Substitutions in a nanobody designed against YafQ

The target is the mRNA interferase YafQ from Bacteroidota.

Target sequence: MYQLEQTGKFKKDIKLAKKRGLDMRLLDEVVTHLVEKGSLPQKNKPHKLTGNYKGFWECHIQSDWLLVWEQDEAIRLITLTRTGTHSDLF

Starting nanobody, numbered sequentially rather than by an antibody scheme: QVQLVESGGGLVQAGGSLRLSCAASGSISSNYIMGWYRQAPGKQRELVATILSDGSTFYADSVKGRFTISRDNAKNTVYLQMNSLKPEDTAVYYCRHHSFGSDDFRIYWGQGTQVTVSS

Computed backbone of the complex, before any changes:
Amino acid sequence: MYQLEQTGKFKKDIKLAKKRGLDMRLLDEVVTHLVEKGSLPQKNKPHKLTGNYKGFWECHIQSDWLLVWEQDEAIRLITLTRTGTHSDLF
Amino acid sequence: QVQLVESGGGLVQAGGSLRLSCAASGSISSNYIMGWYRQAPGKQRELVATILSDGSTFYADSVKGRFTISRDNAKNTVYLQMNSLKPEDTAVYYCRHHSFGSDDFRIYWGQGTQVTVSS
Repeated sequence: MYQLEQTGKFKKDIKLAKKRGLDMRLLDEVVTHLVEKGSLPQKNKPHKLTGNYKGFWECHIQSDWLLVWEQDEAIRLITLTRTGTHSDLF
Repeated sequence: QVQLVESGGGLVQAGGSLRLSCAASGSISSNYIMGWYRQAPGKQRELVATILSDGSTFYADSVKGRFTISRDNAKNTVYLQMNSLKPEDTAVYYCRHHSFGSDDFRIYWGQGTQVTVSS
């Protein structure tokens, strides 16, 4: 039910994730759920970021694989911003 | 943009076979997951089988050994060969394409095709 967009940084992050052999099916599951429901189950630990990243959401695709996005409820838009390990993103 | 055209659904007796086709057209990314989902009346939509752009496949436990997903790269078409069909396979089957391309990061759905397996 949500529209889906991505940032230039996210595009680069995806290329790196594939090069590292990360399982794209796991990302597919998370993104699908997010687009269809606008939320994620507890196992992905979705939460809002603070400080310099105020206004962004974060979740865990798996242990050290994060997804960061913005979500605009007024226009039902999800903008995928970053993905990768903690050290890649922070 | 990706457009999906499905075919091959219908009515079949238990133990029979059907082959579903999903032709993808438009701007096809080199990086995607494509496959089949199904939804029976009163149930949630569930994954049946997927094939990635690199050729690797995944199957739901309920269909392993009976269903085979395959791809014709020249036609951008994915097939689901369904053998040994059971009444519990009765559902609307949806083709799905998830593009992971730098130019197109989108999820596309087909219109769905009815599969009915009579006992």

Every structure and every effect on binding described here is computed, not measured.

The first variant of the binder is p.Leu52Pro + p.Phe100Leu. In the starting design, the initial reference, Leu52 in CDR2 rests on target Arg25, and Phe100 in CDR3 lies against target Met24, Leu27 and Asp28. Versus the reference, this variant is predicted to be a far weaker binder. No reliable pose emerges. Proline may distort CDR2, or leucine may cover too little of the surface under the ring.

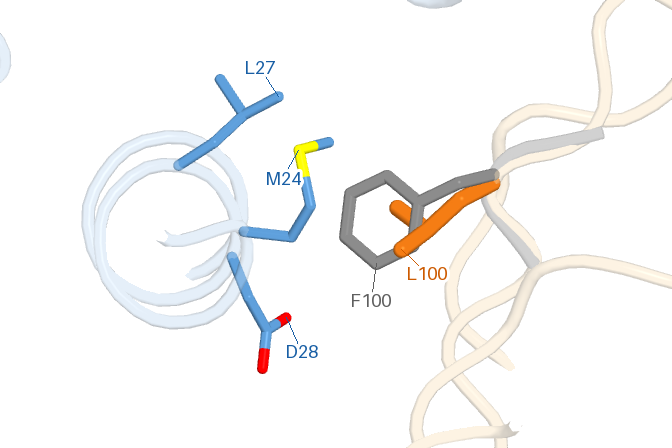
p.Phe100Leu overlaid on the reference pose, with the old side chain gray, the new one orange, and target Met24, Leu27 and Asp28 blue. The close-ups each come from a single predicted structure, whose polar contacts are dashed; only those that persist from model to model count as bonds in the text.

Next comes p.Ser102Asp + p.Ile107Ala, both in CDR3. Ser102 hydrogen-bonds through its backbone to target Gln6 and Lys11, while Ile107 grazes target Val31 and Thr32. Incorporating the pair is expected to reduce affinity sharply. The binder cannot be placed with confidence, perhaps because aspartate disturbs the loop's shape or alanine removes useful hydrophobic bulk.

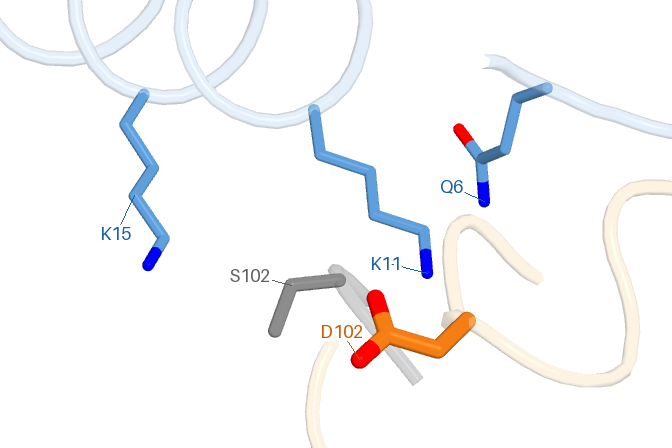
p.Ser102Asp with target Gln6, Lys11 and Lys15.

In p.Phe105Ile + p.Ile107Met, that same Ile107 changes along with CDR3's Phe105, which touches target Leu4, Gln6, Phe10, Ile14 and Leu80. In the model, the pair seems to favor complex formation, and it becomes the reference. Ile105 lies along target Leu4, Glu5 and Gln6, and Met107 settles onto target Val31 and Thr32. Binder Phe100 gains target Phe10, Ile14 and Val31, though some packing against target Arg25 and Asp28 is lost. Methionine's reach may help, as may the room left by the departing ring.

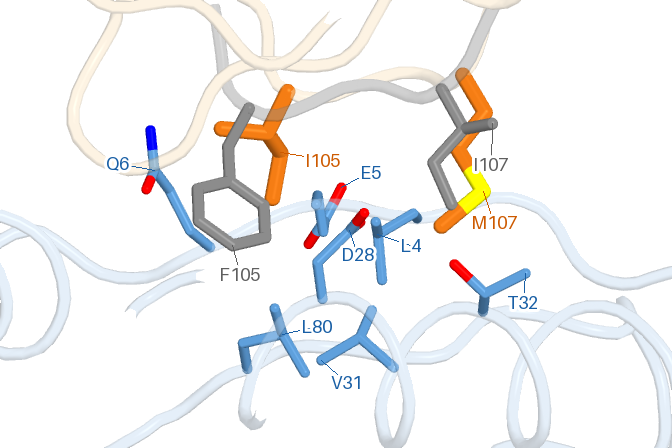
p.Phe105Ile + p.Ile107Met with target Leu4, Glu5, Gln6, Val31 and Thr32.

The variant p.Arg96Trp + p.Phe100Asn replaces CDR3's Arg96, which forms a salt bridge with target Asp28 and a hydrogen bond to Thr32, and Phe100, now against target Phe10, Ile14, Leu27, Asp28 and Val31. In silico, affinity declines steeply. No convincing complex forms, plausibly because a charge pair and a hydrophobic anchor disappear together.

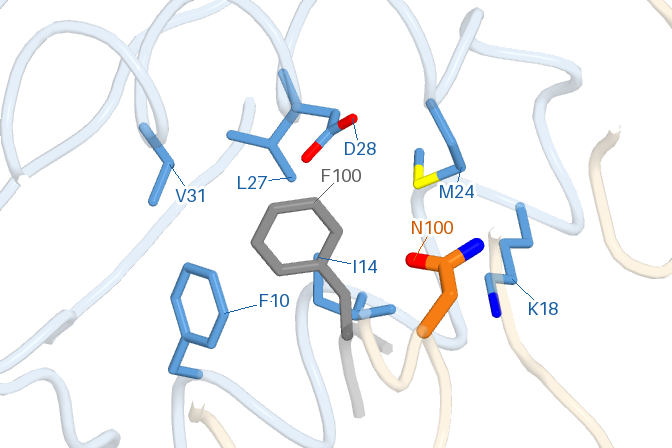
p.Phe100Asn overlaid on the reference pose, with target Phe10, Ile14, Leu27 and Val31.

In CDR2, p.Leu52Gln + p.Phe58His changes a leucine that now only brushes target Met24 and Arg25, and a phenylalanine resting on that arginine. Versus the reference, this is predicted to be the stronger binder, and both substitutions are carried forward. Gln52 hydrogen-bonds to target Asp23, while His58 keeps the contact with target Arg25. Polar side chains probably suit this charged patch.

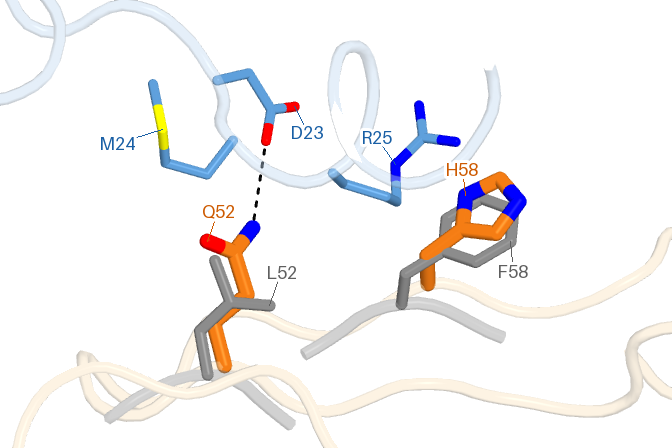
p.Leu52Gln + p.Phe58His with target Asp23, Met24 and Arg25.

With p.Ile33Arg + p.Phe100Tyr, the Phe100 anchor changes alongside CDR1's Ile33, which touches target Met24 and Asp28. Incorporating them is predicted to reduce affinity. The pose shifts: Arg33 bonds to target Asp28 and Thr32, and Tyr100 moves toward target Lys18, Met24 and Arg25. Binder Tyr37 gains target Glu36, but binder Arg96 loses its salt bridge and Gln52 its hydrogen bond. The new arginine may simply displace the existing one.

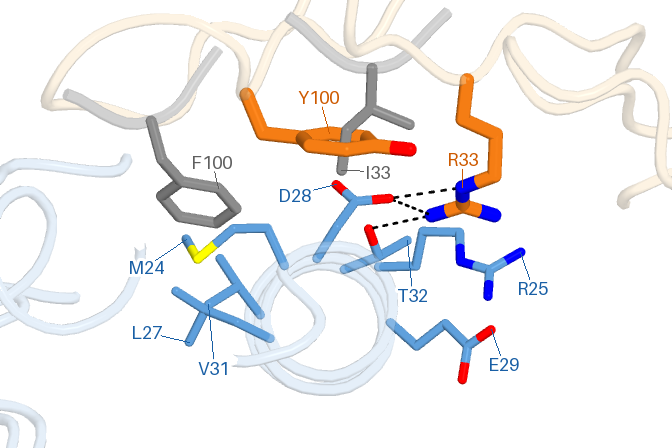
p.Ile33Arg + p.Phe100Tyr with target Met24, Arg25, Asp28 and Thr32.

The variant p.Gln52Thr + p.Ser102Thr + p.Ile105Leu involves Gln52's bond to target Asp23, Ser102's backbone bond to target Gln6, and Ile105's packing from target Leu4 to Gln6. The modelled change seems to disfavor complex formation strongly, leaving no trustworthy pose. Threonine may be too short at 52 or too branched at 102, but the effects cannot be separated.

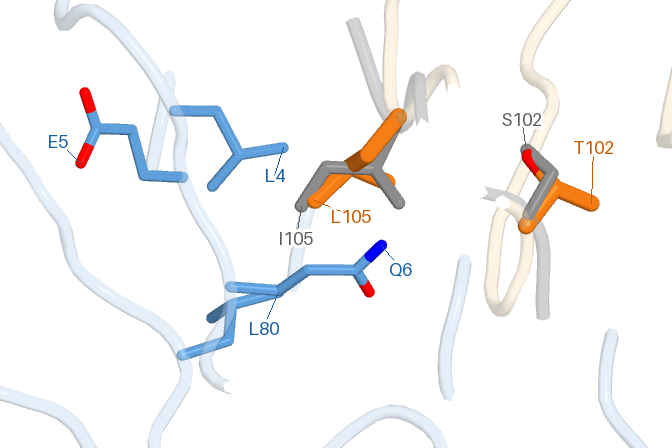
p.Ser102Thr + p.Ile105Leu with target Leu4, Glu5, Gln6 and Leu80.

In p.His58Tyr + p.His98Leu, the outgoing residues are His58, against target Arg25, and CDR3's His98, hydrogen-bonded to target Asp28. Computed affinity falls far below the reference. Tyr58 finds no lasting partner and Leu98 only skims target Asp28. Binder Gln52 also loses target Asp23, and binder Phe100 loses target Phe10 and Ile14, suggesting a general loosening.

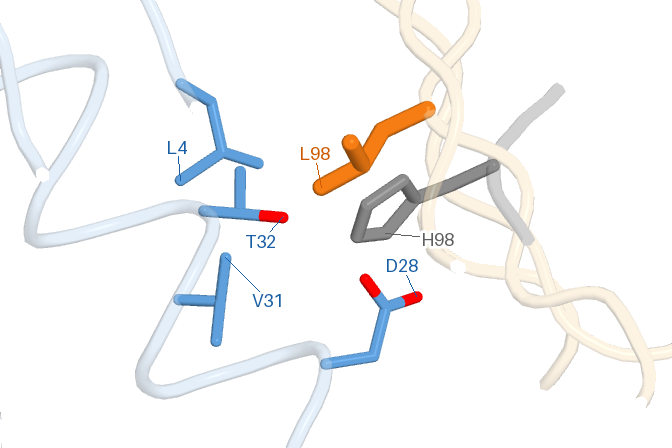
p.His98Leu with target Leu4, Asp28, Val31 and Thr32.

Next, p.His58Ala + p.Phe100Asp + p.Met107Gly replaces the ring on target Arg25, the ring beside target Asp28, and the methionine on target Val31, Thr32 and Val35. This is predicted to be a much weaker binder than the reference. It has no dependable pose. Lost packing is a likely cause, and Asp100 may also repel target Asp28.

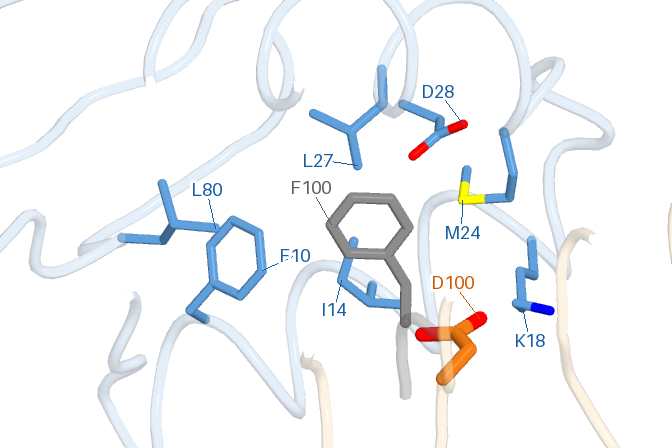
p.Phe100Asp overlaid on the reference pose, with target Phe10, Ile14, Leu27 and Asp28.

The CDR3 pair p.Asp103Tyr + p.Ile105Pro changes an aspartate salt-bridged to target Lys11 and the isoleucine along target Leu4 to Gln6. Incorporating it is expected to cut affinity greatly. Tyr103 makes no consistent contact, and Pro105 keeps target Glu5 and Gln6 but loses Leu4. New contacts from binder Phe100 and Gly101 apparently cannot offset those losses or proline's constraint on the loop.

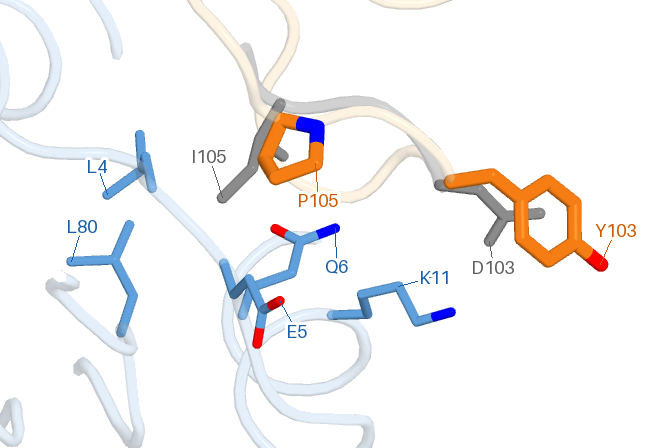
p.Asp103Tyr + p.Ile105Pro with target Leu4, Glu5, Gln6 and Lys11.

In p.His98Glu + p.Phe100Tyr, both original residues touch target Asp28, the histidine through a hydrogen bond. Relative to the reference, the pair is predicted to disfavor complex formation heavily. No credible pose is found, and repulsion between Glu98 and target Asp28 is a reasonable guess at the cause.

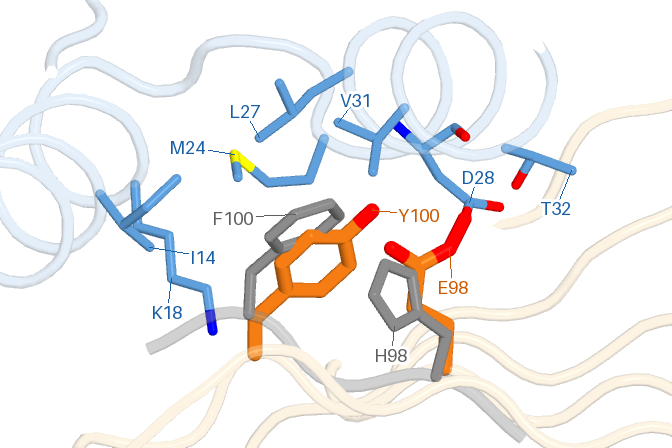
p.His98Glu + p.Phe100Tyr with target Met24, Leu27, Asp28 and Thr32.

The variant p.Asn31Asp + p.His98Leu + p.Asp103Gly alters CDR1's Asn31, hydrogen-bonded to target Lys18, along with His98 on target Asp28 and Asp103 on target Lys11. In silico, affinity improves, making this the reference. Asp31 forms a salt bridge with target Lys18, Leu98 sits against target Asp28, and Gly103 makes only glancing contacts. Binder Phe100 trades target Phe10, Ile14 and Leu27 for Lys18 and Met24, and framework Tyr37 meets target Thr32. The new charge pair may drive the gain, though nothing isolates it. Leu98 fares badly alongside Tyr58 above, so context seems to matter.

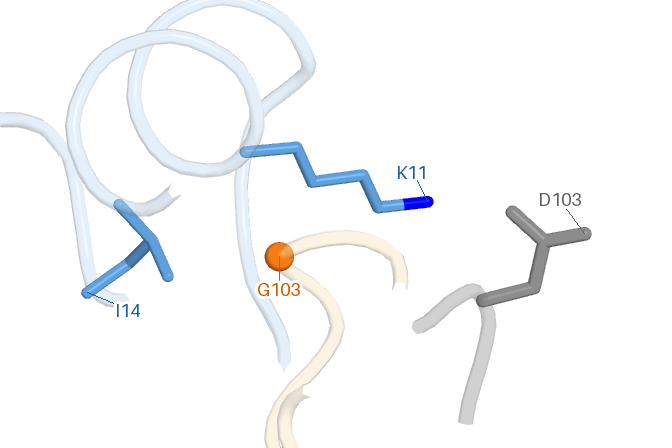
p.Asp103Gly with target Lys11 and Ile14, the previous binder overlaid on the new pose.

With p.Phe100Trp + p.Gly103Tyr, the ring on target Lys18 and Met24 changes, as does the glycine near target Lys11. Versus the reference, this is predicted to be the weaker binder. Trp100 touches target Ile14 and Met24, and Tyr103 lies on target Lys11, Ile14 and Lys15. The added contacts do not explain the decline, although the ring's departure from target Lys18 may contribute.

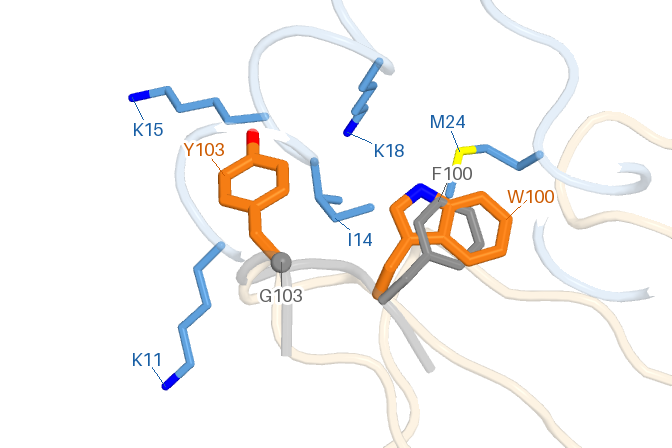
p.Phe100Trp + p.Gly103Tyr with target Lys11, Ile14, Lys15, Lys18 and Met24.

Back in CDR2, p.Gln52Glu + p.His58Tyr replaces a glutamine now only brushing target Asp23 to Arg25, and the histidine on target Arg25. Incorporating both is expected to leave affinity about the same, so the reference stays. Tyr58 preserves the packing, while Glu52 sits near the like charge of target Asp23, perhaps tolerated because it is peripheral.

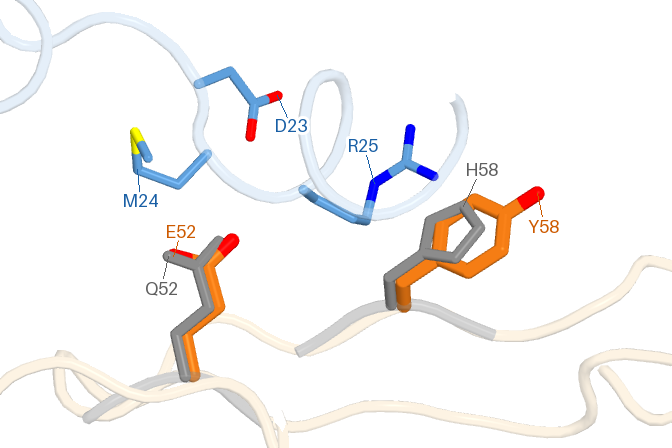
p.Gln52Glu + p.His58Tyr with target Asp23, Met24 and Arg25.

In p.Gly103Thr + p.Ile105Asn, the lightly engaged glycine changes with Ile105, which now touches target Phe10 and Leu27 and bonds through its backbone to target Gln6. In the model, complex formation seems essentially unaffected, and neither substitution is kept. Thr103 grazes target Lys11. Asn105 retains the backbone bond, adds a hydrogen bond to the backbone of target Gln6, and contacts target Glu5 and Lys11. These polar gains may balance packing lost at target Lys18 and Asp28.

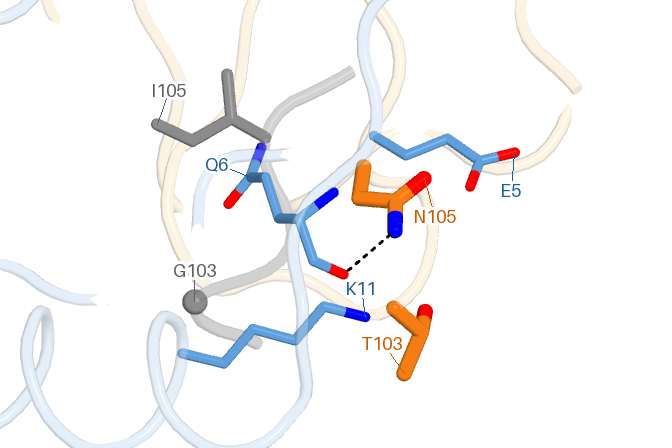
p.Gly103Thr + p.Ile105Asn with target Glu5, Gln6 and Lys11, the reference overlaid on the new pose.

The pair p.Leu98Val + p.Phe100Leu changes the leucine on target Asp28 and the ring on target Lys18 and Met24. Computed affinity drops far below the reference. The binding mode is unresolved, possibly because the smaller side chains no longer reach the target helices.

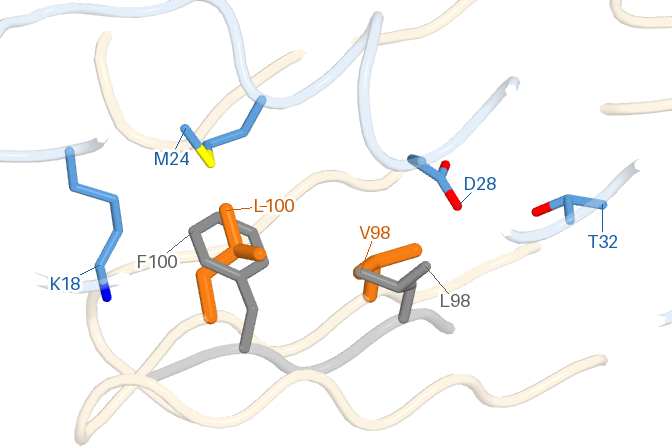
p.Leu98Val + p.Phe100Leu with target Lys18, Met24, Asp28 and Thr32.

Next, p.Phe100Tyr + p.Gly103Asp + p.Ile105Tyr replaces that same ring, the glycine near target Lys11, and the isoleucine on target Phe10 and Leu27. This is predicted to be about as good a binder as the reference, which stays. Tyr100 keeps phenylalanine's partners, and Asp103 has no stable one. Tyr105 retains the backbone bond and spreads over target Leu4, Phe10, Ile14, Leu27, Val31 and Leu80. Burying its hydroxyl, or losing binder Asp104's contact with target Lys11, may cancel that benefit.

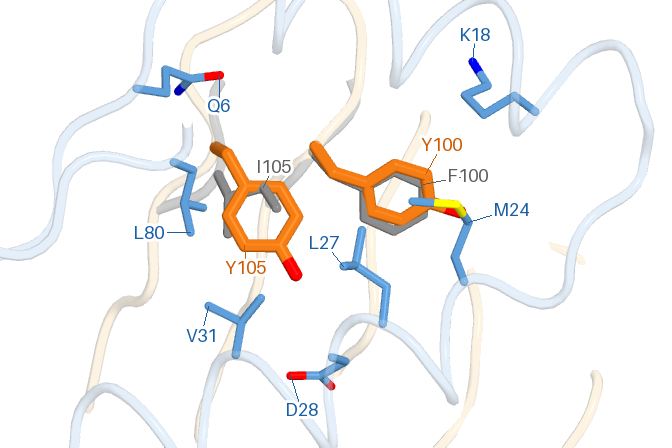
p.Phe100Tyr + p.Ile105Tyr with target Gln6, Lys18, Met24, Leu27 and Leu80.

The variant p.Gly103Ile + p.Arg106Lys changes CDR3 residues that lightly touch the target, around its Lys11 and Leu4 respectively. The pair is predicted to disfavor complex formation markedly. Ile103 gains a backbone bond to target Gln6 as binder Ile105 loses its own, and Lys106 holds no regular contact. Binder Phe100 and Asp104 lose their packing against target Lys18 and Lys11, suggesting an unfavorable loop rearrangement.

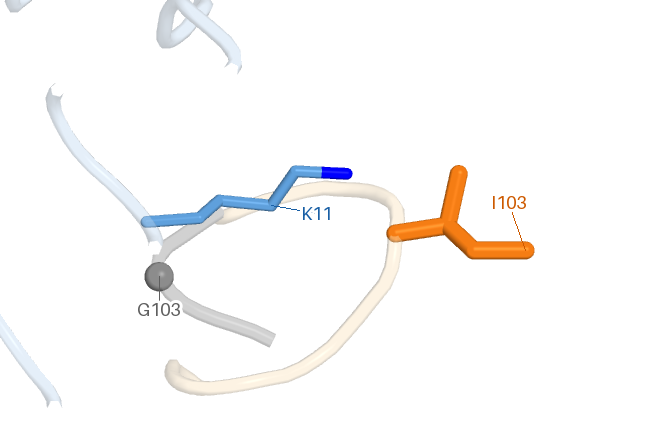
p.Gly103Ile with target Lys11, the reference overlaid on the new pose.

In p.His58Trp + p.Met107Asn, the histidine being replaced rests on target Arg25 and the methionine on target Val31 and Thr32. In silico, affinity declines severely, and no pose is well supported. Asparagine probably suits the valine's surface poorly, and tryptophan may be too bulky at 58.

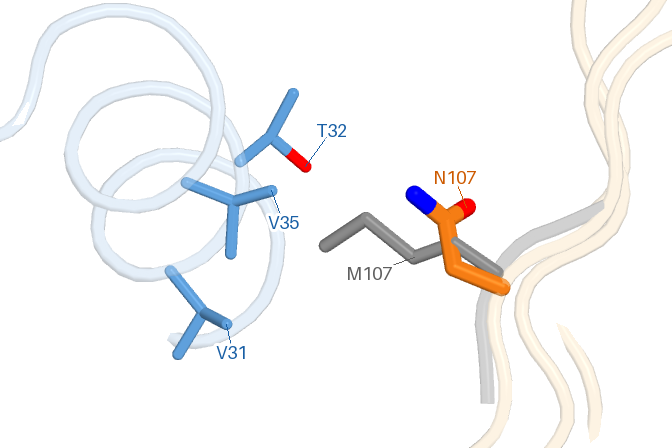
p.Met107Asn overlaid on the reference pose, with target Val31, Thr32 and Val35.

The best design overall carries p.Asn31Asp + p.Leu52Gln + p.Phe58His + p.His98Leu + p.Asp103Gly + p.Phe105Ile + p.Ile107Met. It has a confidently modelled interface and is predicted to bind far better than the starting nanobody.

Final sequence: QVQLVESGGGLVQAGGSLRLSCAASGSISSDYIMGWYRQAPGKQRELVATIQSDGSTHYADSVKGRFTISRDNAKNTVYLQMNSLKPEDTAVYYCRHLSFGSGDIRMYWGQGTQVTVSS

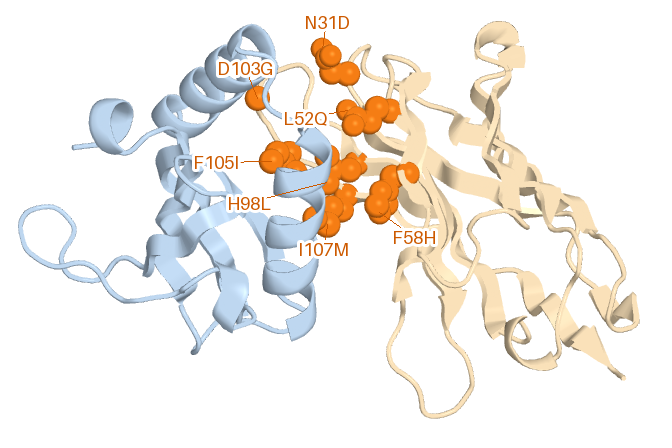
The whole final complex, with the target pale blue, the binder pale orange, and side chains that differ from the start as orange spheres.

The predictions favor a binder that combines complementary charges with hydrophobic packing from CDR3, although substitutions always come in groups here, so individual preferences are inferences. The charges are aspartate at binder position 31 for target Lys18, and arginine at 96 for target Asp28 and Thr32. The packing comes from an aromatic at 100, phenylalanine or in some settings tyrosine, near target Met24, from isoleucine at 33, and from a long hydrophobe such as methionine at 107 over target Val31 and Thr32.

The models also favor a CDR3 shape that lets binder Asp104 and the backbone at 105 bond to target Gln6. The side chain at 105 has some freedom, with isoleucine, asparagine and tyrosine all accommodated. Elsewhere on the binder, a small residue suits 103, leucine or histidine suits 98 depending on context, a polar residue suits 52, and a single ring at 58 covers target Arg25.

The changes to avoid, going by the predictions, are non-aromatic residues at binder position 100, small or polar ones at 107, acids facing target Asp28, a competing arginine at 33, bulky residues at 103, proline at 52 or 105, and replacement of binder Arg96 or Ser102. Extra contacts alone do not reliably improve predicted binding, particularly when they displace existing ones.